# Designing an antibody Fv against the ribonuclease VapC

A tyrosine on a helix, able both to pack and to form hydrogen bonds, marked this site on the ribonuclease VapC from the Rhizobium/Agrobacterium group. With it came phenylalanines, leucines and a number of charged side chains. Every structure and change in binding described here was predicted by computer, and none was observed in an experiment.

The target sequence: MFLDTSAIIEYFLEGPEYERISAALATGSQFFVSPTVVFEATTVLAGKRRIEVDDATKLVLDFLTELNAEILPATRDTALAALDAFSRYGKGRHPARLNFGDCFSYAGAKASGAALLYVGEDFRRTDLA

The starting Fv: VH: QVQLQESGAEVMKPGASVKISCKATGYTFRNYKIEWVKQRPGHGLEWIGEIDTESGSAYYNEKFKGKATFTADTSSNTAYMQLSSLTSEDSAVYYCARQTILESYWGQGTTLTVSS VL: DIELTQSPATLSVTPGDSVSLSCRASQSIRIDLHWYQQKSHESPRLLIKYAIFKESGIPSRFSGSGSGTDFTLSINSVETEDFGMYFCQQSYSRTLTFGGGTKLEIK

Structure prediction before any mutation:
């Protein structure tokens, strides 16, 4: 299961979809993220809870270690896959309106062959819905 | 469901040794440490230490070195704590726990009474 | 070892009151502070992890705040089921320590 930033933030901040996300984390196996997810989840968490980036970093990395999540490497193929996602579903090009982070989450989910765990509307209009 | 089931209450004489068990179910035992906590009335909670269930490596609070010994048996998914040279100060409730960022699980507690 | 000092030792309140429980660390523990509830004859129950993050299933009336050395557990509109002991615990050092506890009791 590839974890989008939105799923991680939903878990930590107990958003409206918290119970669904929590259940998926408890029952799922083989979790994946990308470096962009790590960066974005950390900076969003630090900002919303007004904690130091170093503290948010430790918290996010410990969370991923607990899930035994694999942080997928960013490669040339990752970049091309993210650009393909942007061409198909990108903001200003498609109703899905995928942004920078979304395109890399899409690429990571495709590269790992994993289902995407997310919150919100963006991915609902893609072939990863 | 994750569950930690401790062995039953014990009544012991001073100078004896006791071994408390903590049987884990509902998860992959070797993937998580087991912690041990002591609680006496009026003294609150004291962390005794932890054991890496995969390697068997233990780390003890200095206060309990020589008193407590941890072992783990991955074939039975059971952690053990042995308390040696019992005194009345060892009379307490003892908990095992598995605590992570995601989840916190505690055994039901084992009451140890040491009386002469 | 890192000492955690909880205050007050006892809070006597009426259901519906709002309360704040204090935990002070002898040195900075950043955000590595956790809050537990323990009712009579029960195991401790994790309420708040890493100072501010509520555990799954914990009612919204519980919240945590603070970082560094000063931490607070707040209960907004205490319910009868909330009476019991409350402990803070730090995980900043390898040797974990607990506070002495605060007893929340009915007035």
């Amino acid at each position: 299961m590839f974890l989008d930033t939105s799923a991680i933030i939903e878990y930590f901040l107990e958003g409206p979809e918290y119970e669904r996300i929590s259940a998926a984390l408890a029952t799922g196996s083989q979790f994946f993220v990308s470096p962009t997810v790590v960066f974005e989840a950390t900076t969003v968490l630090a900002g919303k809870r007004r904690i130091e980036v170093d503290d948010a970093t430790k918290l996010v990395l410990d969370f991923l270690t607990e899930l035994n999540a694999e942080i997928l490497p960013a490669t040339r193929d990752t970049a091309l896959a993210a650009l393909d996602a942007f061409s198909r579903y990108g903001k200003g090009r498609h109703p899905a309106r995928l942004n920078f982070g979304d395109c890399f989450s899409y690429a990571g989910a495709k590269a790992s062959g994993a289902a995407l765990l997310y919150v919100g509307e963006d991915f609902r209009r893609t072939d990863l819905a | 469901q994750v569950q930690l089931q401790e062995s039953g209450a014990e009544v012991m004489k001073p100078g004896a040794s006791v071994k408390i068990s903590c049987k884990a179910t509902g998860y992959t035992f070797r993937n998580y440490k087991i912690e041990w906590v002591k609680q006496r009335p009026g003294h609150g909670l004291e962390w005794i230490g932890e054991i890496d269930t995969e390697s068997g490596s233990a780390y003890y609070n200095e206060k309990f070195k020589g008193k407590a010994t941890f072992t783990a048996d991955t074939s039975s998914n059971t952690a053990y704590m042995q308390l040696s040279s019992l005194t009345s100060e060892d009379s307490a409730v003892y908990y095992c726990a598995r605590q992570t960022i995601l989840e916190s699980y505690w055994g039901q507690g084992t009451t140890l009474t040491v009386s002469s | 070892d890192i000492e955690l000092t909880q205050s007050p030792a006892t809070l006597s309140v009426t259901p519906g009151d709002s309360v704040s429980l204090s935990c002070r660390a002898s040195q900075s523990i950043r955000i590595d502070l956790h809050w537990y509830q323990q009712k009579s004859h029960e195991s401790p129950r994790l309420l708040i992890k890493y100072a501010i993050f509520k555990e799954s299933g914990i009612p919204s009336r519980f919240s945590g705040s603070g970082s560094g050395t000063d931490f607070t557990l707040s209960i907004n509109s205490v319910e009868t089921e909330d009476f019991g002991m409350y402990f803070c615990q730090q995980s900043y050092s390898r040797t974990l320590t607990f506070g002495g506890g605060t007893k929340l009791e009915i007035k």

Numbering ran sequentially along each chain, without an antibody scheme, and binder residues carry the label VH or VL. Each round made one replacement in the parent, meaning the best design up to that point.

Round 1. The replacement VL I31L moved the branch point of a CDR-L1 isoleucine that rested against the target's Asp55. Predicted binding was weaker, and the starting design remained the parent. The variant could not be placed reliably on the target, so no contacts were available to explain the loss. Since the two side chains are isomers, shape may have mattered.

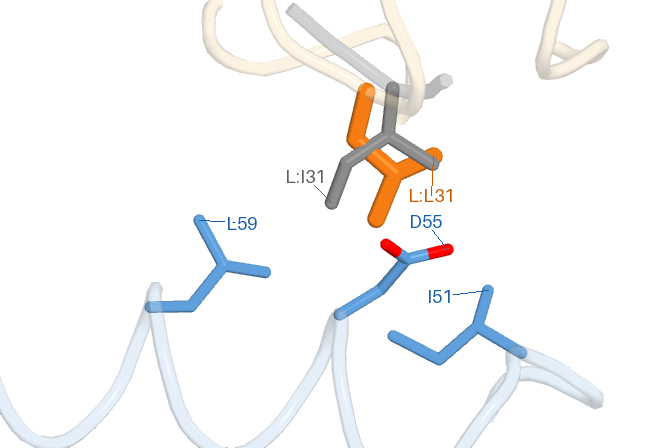
VL I31L is shown with the old side chain in gray, the new one in orange, and target Ile51, Asp55 and Leu59 in blue. Each close-up shows one of several predicted models, with close polar atoms joined by dashes; the text counts only contacts that most of the models share.

Round 2. In CDR-H3, VH I101R put a long, positive side chain where isoleucine had packed against target Asp62 and Phe63. The variant was inferior by the score and was dropped. It had no dependable bound structure. Arginine might have paired with the nearby aspartate, but any such benefit was probably outweighed by the loss of nonpolar packing.

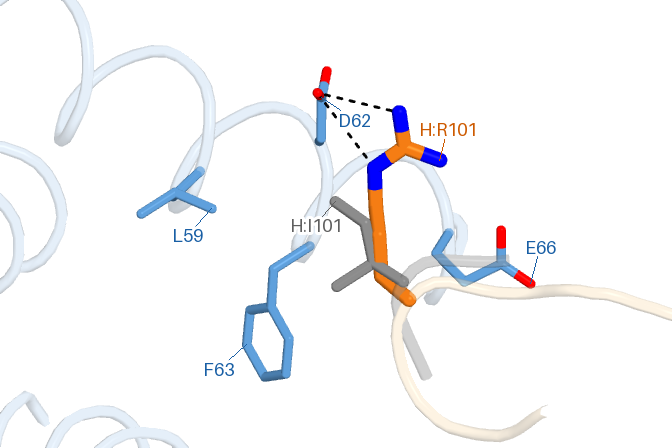
VH I101R is shown with target Leu59, Asp62, Phe63 and Glu66.

Round 3. VL I52V trimmed one carbon from a CDR-L2 residue lying against target Arg49. The modelled interface improved, and this variant became the parent. Valine touched both Arg49 and Ile51 of the target. CDR-H3 also shifted, with new hydrogen bonds from the VH Ile101 backbone to target Glu66 and from VH Glu103 to target Tyr18, while VH Leu102 gained target Phe12 but lost packing on Phe63 and Leu67 and a backbone bond to Tyr11. The smaller side chain may have let the whole Fv settle differently.

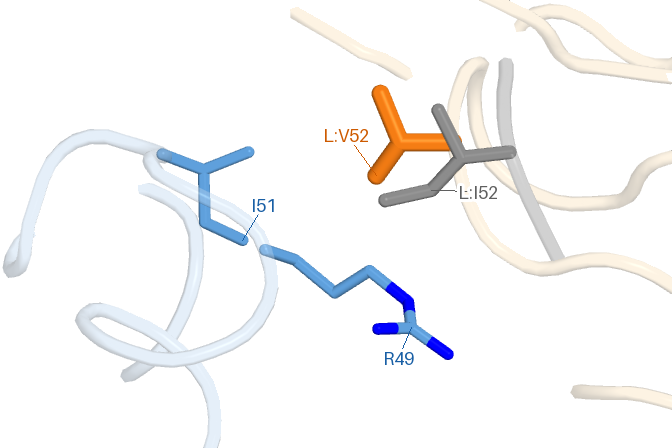
VL I52V appears beside target Arg49 and Ile51.

Round 4. VH T28L removed the hydroxyl of a CDR-H1 threonine that hydrogen-bonded to the backbone of target Thr27 and, through its own backbone, to that of Ala26. Predicted affinity was essentially unchanged, so the parent stood. Leucine kept the backbone bond and packed against target Thr27, apparently an even exchange of polar for nonpolar contact.

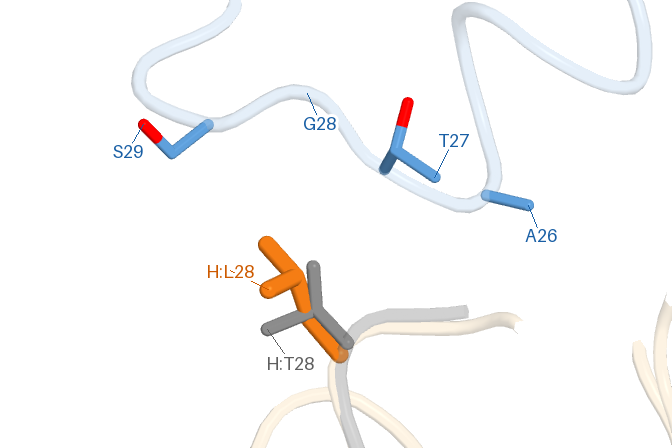
VH T28L is drawn with target Ala26, Thr27, Gly28 and Ser29.

Round 5. VH Q99M exchanged an amide for a thioether at a CDR-H3 position that only grazed target Glu66. Predicted binding was stronger, and the replacement was carried forward. Methionine made no lasting contact with the target, but VH Thr100 gained a hydrogen bond to target Glu66. VH Leu102 recovered its bond to target Tyr11 and its packing on Phe63 while leaving Phe12, and VH Glu103 lost bonds to target Tyr18 and Ser22. The benefit was probably indirect, through the shape of the loop.

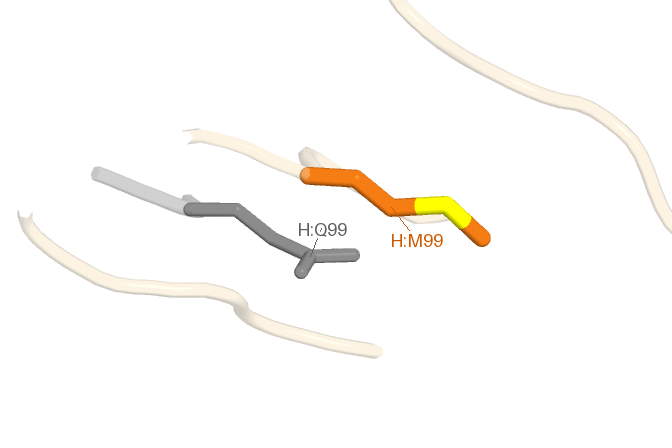
VH Q99M is shown with no target residue near enough to draw.

Round 6. VL D32N neutralized a CDR-L1 aspartate at the fringe of target Lys58. The variant was level with the parent by the score and was not kept. Asparagine had no stable target contact. Elsewhere, VL Arg30 traded a bond to the backbone of target Asp54 for packing on Asp55, VH Tyr32 met target Glu66, and VL Ser56 bonded to target Tyr18. The charge seemed to contribute little.

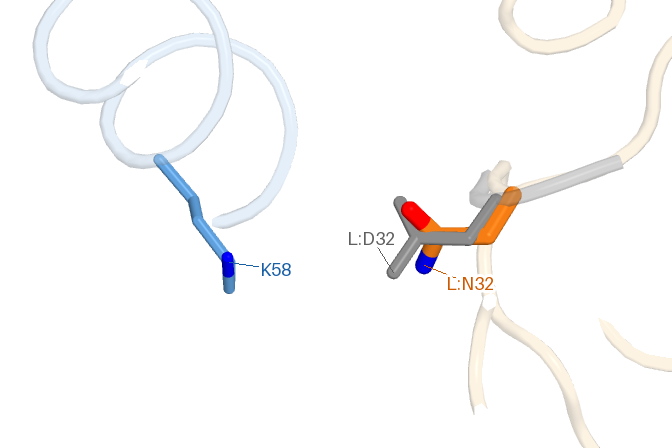
VL D32N appears with target Lys58.

Round 7. VH F29S put a small, polar serine in place of a CDR-H1 phenylalanine that had no consistent contact with the target. The replacement was predicted to boost binding and joined the parent. Serine did not engage the target either, but its neighbours did: VH Tyr27 packed against target Ala26, and VH Arg30 bonded to the backbone of target Leu25 and Gly28. VH Leu102 lost its bond to target Tyr11. Removing the ring may have freed CDR-H1 to approach the surface.

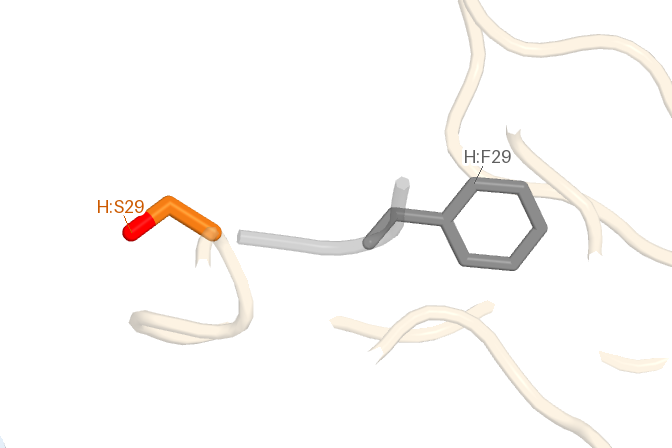
VH F29S is shown with the old binder laid onto the new pose and no target residue within drawing range.

Round 8. VL K54Y put an aromatic ring in place of a CDR-L2 lysine that formed a salt bridge with target Glu14. Predicted binding held steady, and lysine stayed. Tyrosine merely brushed target Glu14 and Arg49, and VL Val52 lost target Ile51. A new hydrogen bond from VL Ser56 to target Glu19 may have compensated, or the salt bridge may have been worth little.

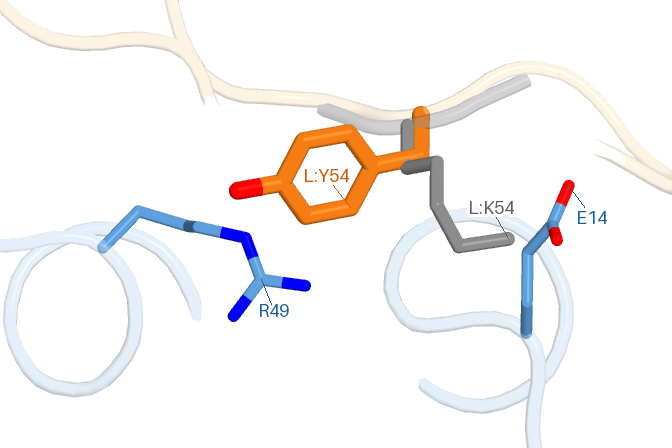
VL K54Y is drawn with target Glu14 and Arg49.

Round 9. VH L102D introduced a carboxylate where leucine lay against target Tyr11, Phe63, Glu66 and Leu67, with a backbone bond to Glu66. Predicted affinity was far lower, and the parent was retained. No trustworthy pose emerged. Aspartate would probably have had to shed water to sit among nonpolar groups, while also facing the like charge of target Glu66.

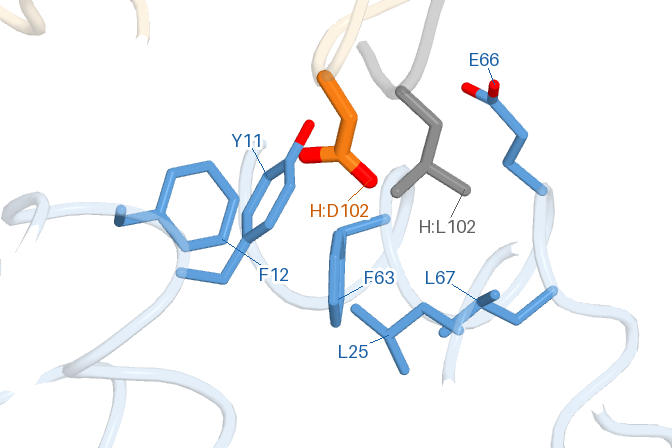
VH L102D is laid onto the parent's pose, with target Tyr11, Phe12, Leu25, Phe63, Glu66 and Leu67.

Round 10. VL V52L lengthened the valine that packed against target Arg49 and Ile51 and bonded to Arg49 through its backbone. The modelled interface deteriorated, so valine remained. Leucine kept only the packing on target Arg49. VL Phe53 lost target Leu45 and Ile51, and VH Tyr27 lost target Ala26, although VL Arg30 gained packing on target Asp55. Taken with round 3, this suggested a space better suited to valine than to either larger side chain.

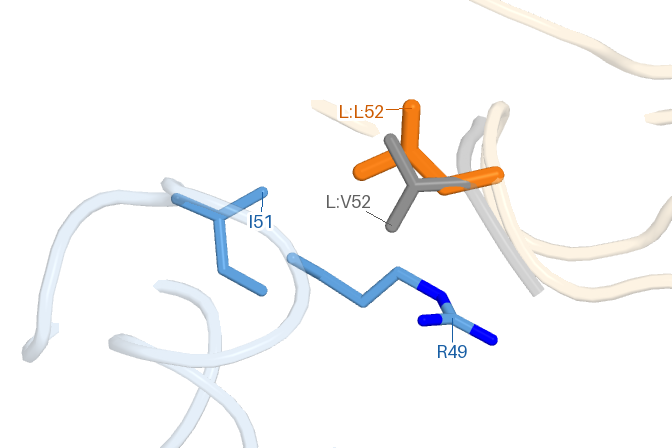
VL V52L appears beside target Arg49 and Ile51.

Round 11. VL E55L made a CDR-L2 position nonpolar where glutamate had only skimmed target Glu14. This was predicted to diminish binding and was discarded. Leucine touched target Glu14 just as faintly, while VL Phe53 lost target Leu45. Glutamate may have supported the loop's conformation, but its own target contacts did not explain the result.

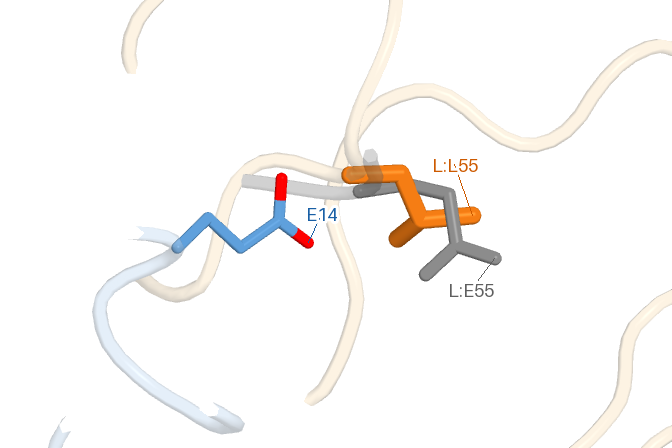
VL E55L is shown with target Glu14.

Round 12. VL D32N returned, now in a parent carrying VH F29S, with the aspartate still in marginal contact with target Lys58. Predicted affinity was again about the same, and the parent stood. As before, asparagine made no lasting contact, and VL Arg30 swapped its bond to target Asp54 for packing on Asp55. The charge appeared dispensable in both backgrounds.

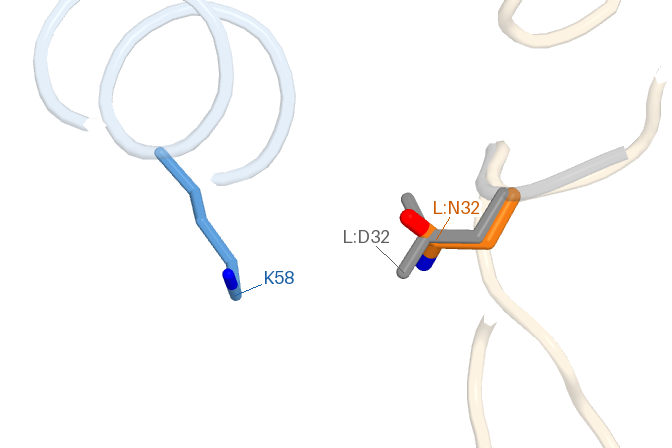
VL D32N is drawn beside target Lys58.

Round 13. VH I101N placed an amide where isoleucine nestled against target Phe12, Leu59, Asp62 and Phe63, its backbone bonded to Tyr11 and Glu66. The variant was far inferior by the score and was set aside. Its position on the target was left unresolved. As with arginine in round 2, a polar group probably fitted poorly into this largely hydrophobic patch.

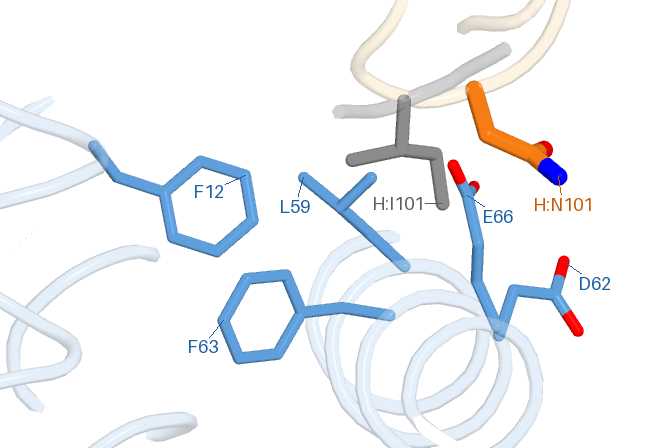
VH I101N is laid onto the parent's pose, with target Phe12, Leu59, Asp62, Phe63 and Glu66.

Round 14. VH L102I changed the branching of the leucine that contacted target Tyr11, Phe63, Glu66 and Leu67. Predicted binding was comparable, and leucine stayed. Isoleucine kept the backbone bond to target Glu66 and all the packing except that on Tyr11, to which VH Ile101 also lost its bond. Set against round 9, this implied that nonpolar bulk mattered more here than exact shape.

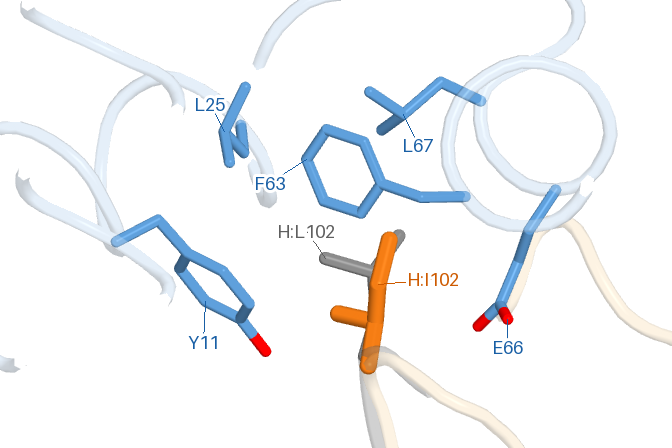
VH L102I is shown with target Tyr11, Leu25, Phe63, Glu66 and Leu67.

Round 15. VH I101L made the reverse swap next door, where isoleucine packed against target Phe12, Leu59, Asp62 and Phe63. Predicted binding was weaker, leaving the parent in place. Leucine reached the same residues and kept the backbone bond to target Glu66, but lost the one to Tyr11. Packing also disappeared between VH Tyr27 and target Ala26, VH Thr100 and target Glu66, and VL Phe53 and target Leu45. Beyond being nonpolar, isoleucine probably had a shape that helped seat the Fv.

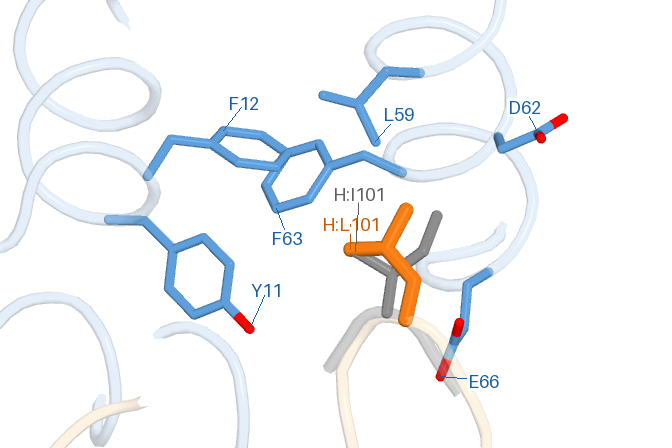
VH I101L appears with target Tyr11, Phe12, Leu59, Asp62, Phe63 and Glu66.

Round 16. VL R30K kept the positive charge of an arginine that formed a salt bridge with target Asp55 and bonded to the backbone of Asp54. The modelled interface neither improved nor deteriorated appreciably, and arginine was retained. Lysine simply packed against target Asp55. On the other chain, VH Arg30 lost its bond to target Leu25 and its packing on Leu67. These contacts seemed to add little on balance.

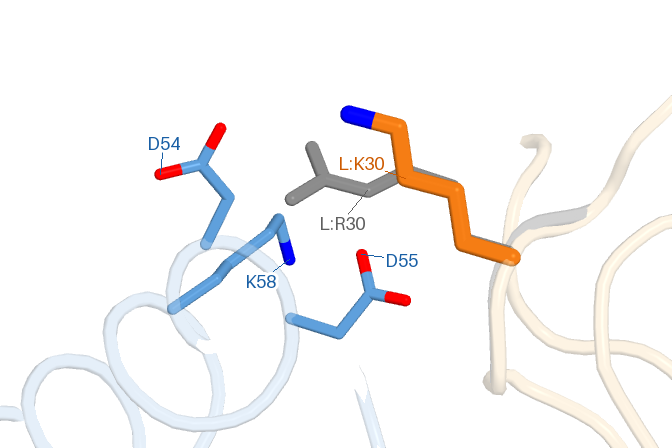
VL R30K is drawn with target Asp54, Asp55 and Lys58.

The best design overall came from round 7 and carried VL I52V, VH Q99M and VH F29S. Its predicted binding was far stronger than that of the starting Fv, and its interface was modelled with confidence.

The final Fv: VH: QVQLQESGAEVMKPGASVKISCKATGYTSRNYKIEWVKQRPGHGLEWIGEIDTESGSAYYNEKFKGKATFTADTSSNTAYMQLSSLTSEDSAVYYCARMTILESYWGQGTTLTVSS VL: DIELTQSPATLSVTPGDSVSLSCRASQSIRIDLHWYQQKSHESPRLLIKYAVFKESGIPSRFSGSGSGTDFTLSINSVETEDFGMYFCQQSYSRTLTFGGGTKLEIK

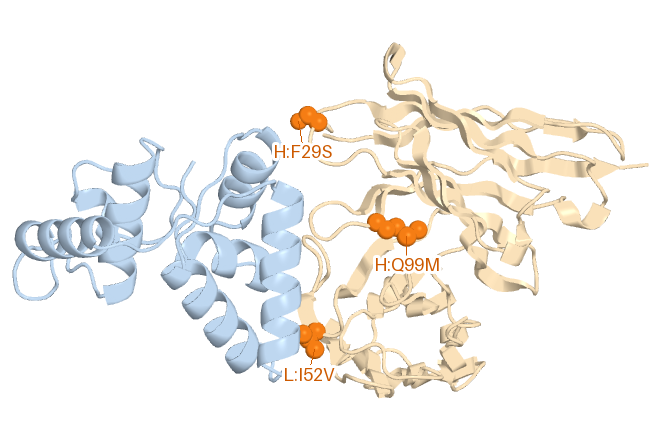
The whole final complex is shown with the target in pale blue, the binder in pale orange and the side chains that differ from the start as orange spheres.

Against this target, the predictions favored a hydrophobic CDR-H3 tip on the patch formed by Tyr11, Phe12, Leu59, Phe63 and Leu67, with backbone hydrogen bonds to Tyr11 and Glu66. VH 101 did best with isoleucine, whereas VH 102 accepted leucine or isoleucine. In CDR-L2 they favored a compact valine at VL 52, beside a VL Phe53 that packed broadly but was never itself replaced. Methionine at VH 99 and serine at VH 29 helped without steadily touching the target, probably by shaping their loops, while the salt bridges of VL Arg30 and VL Lys54 could each be lost at little predicted cost. The predictions argued against leucine at VL 31, VL 52, VL 55 and VH 101, and above all against charged or polar side chains at VH 101 and VH 102.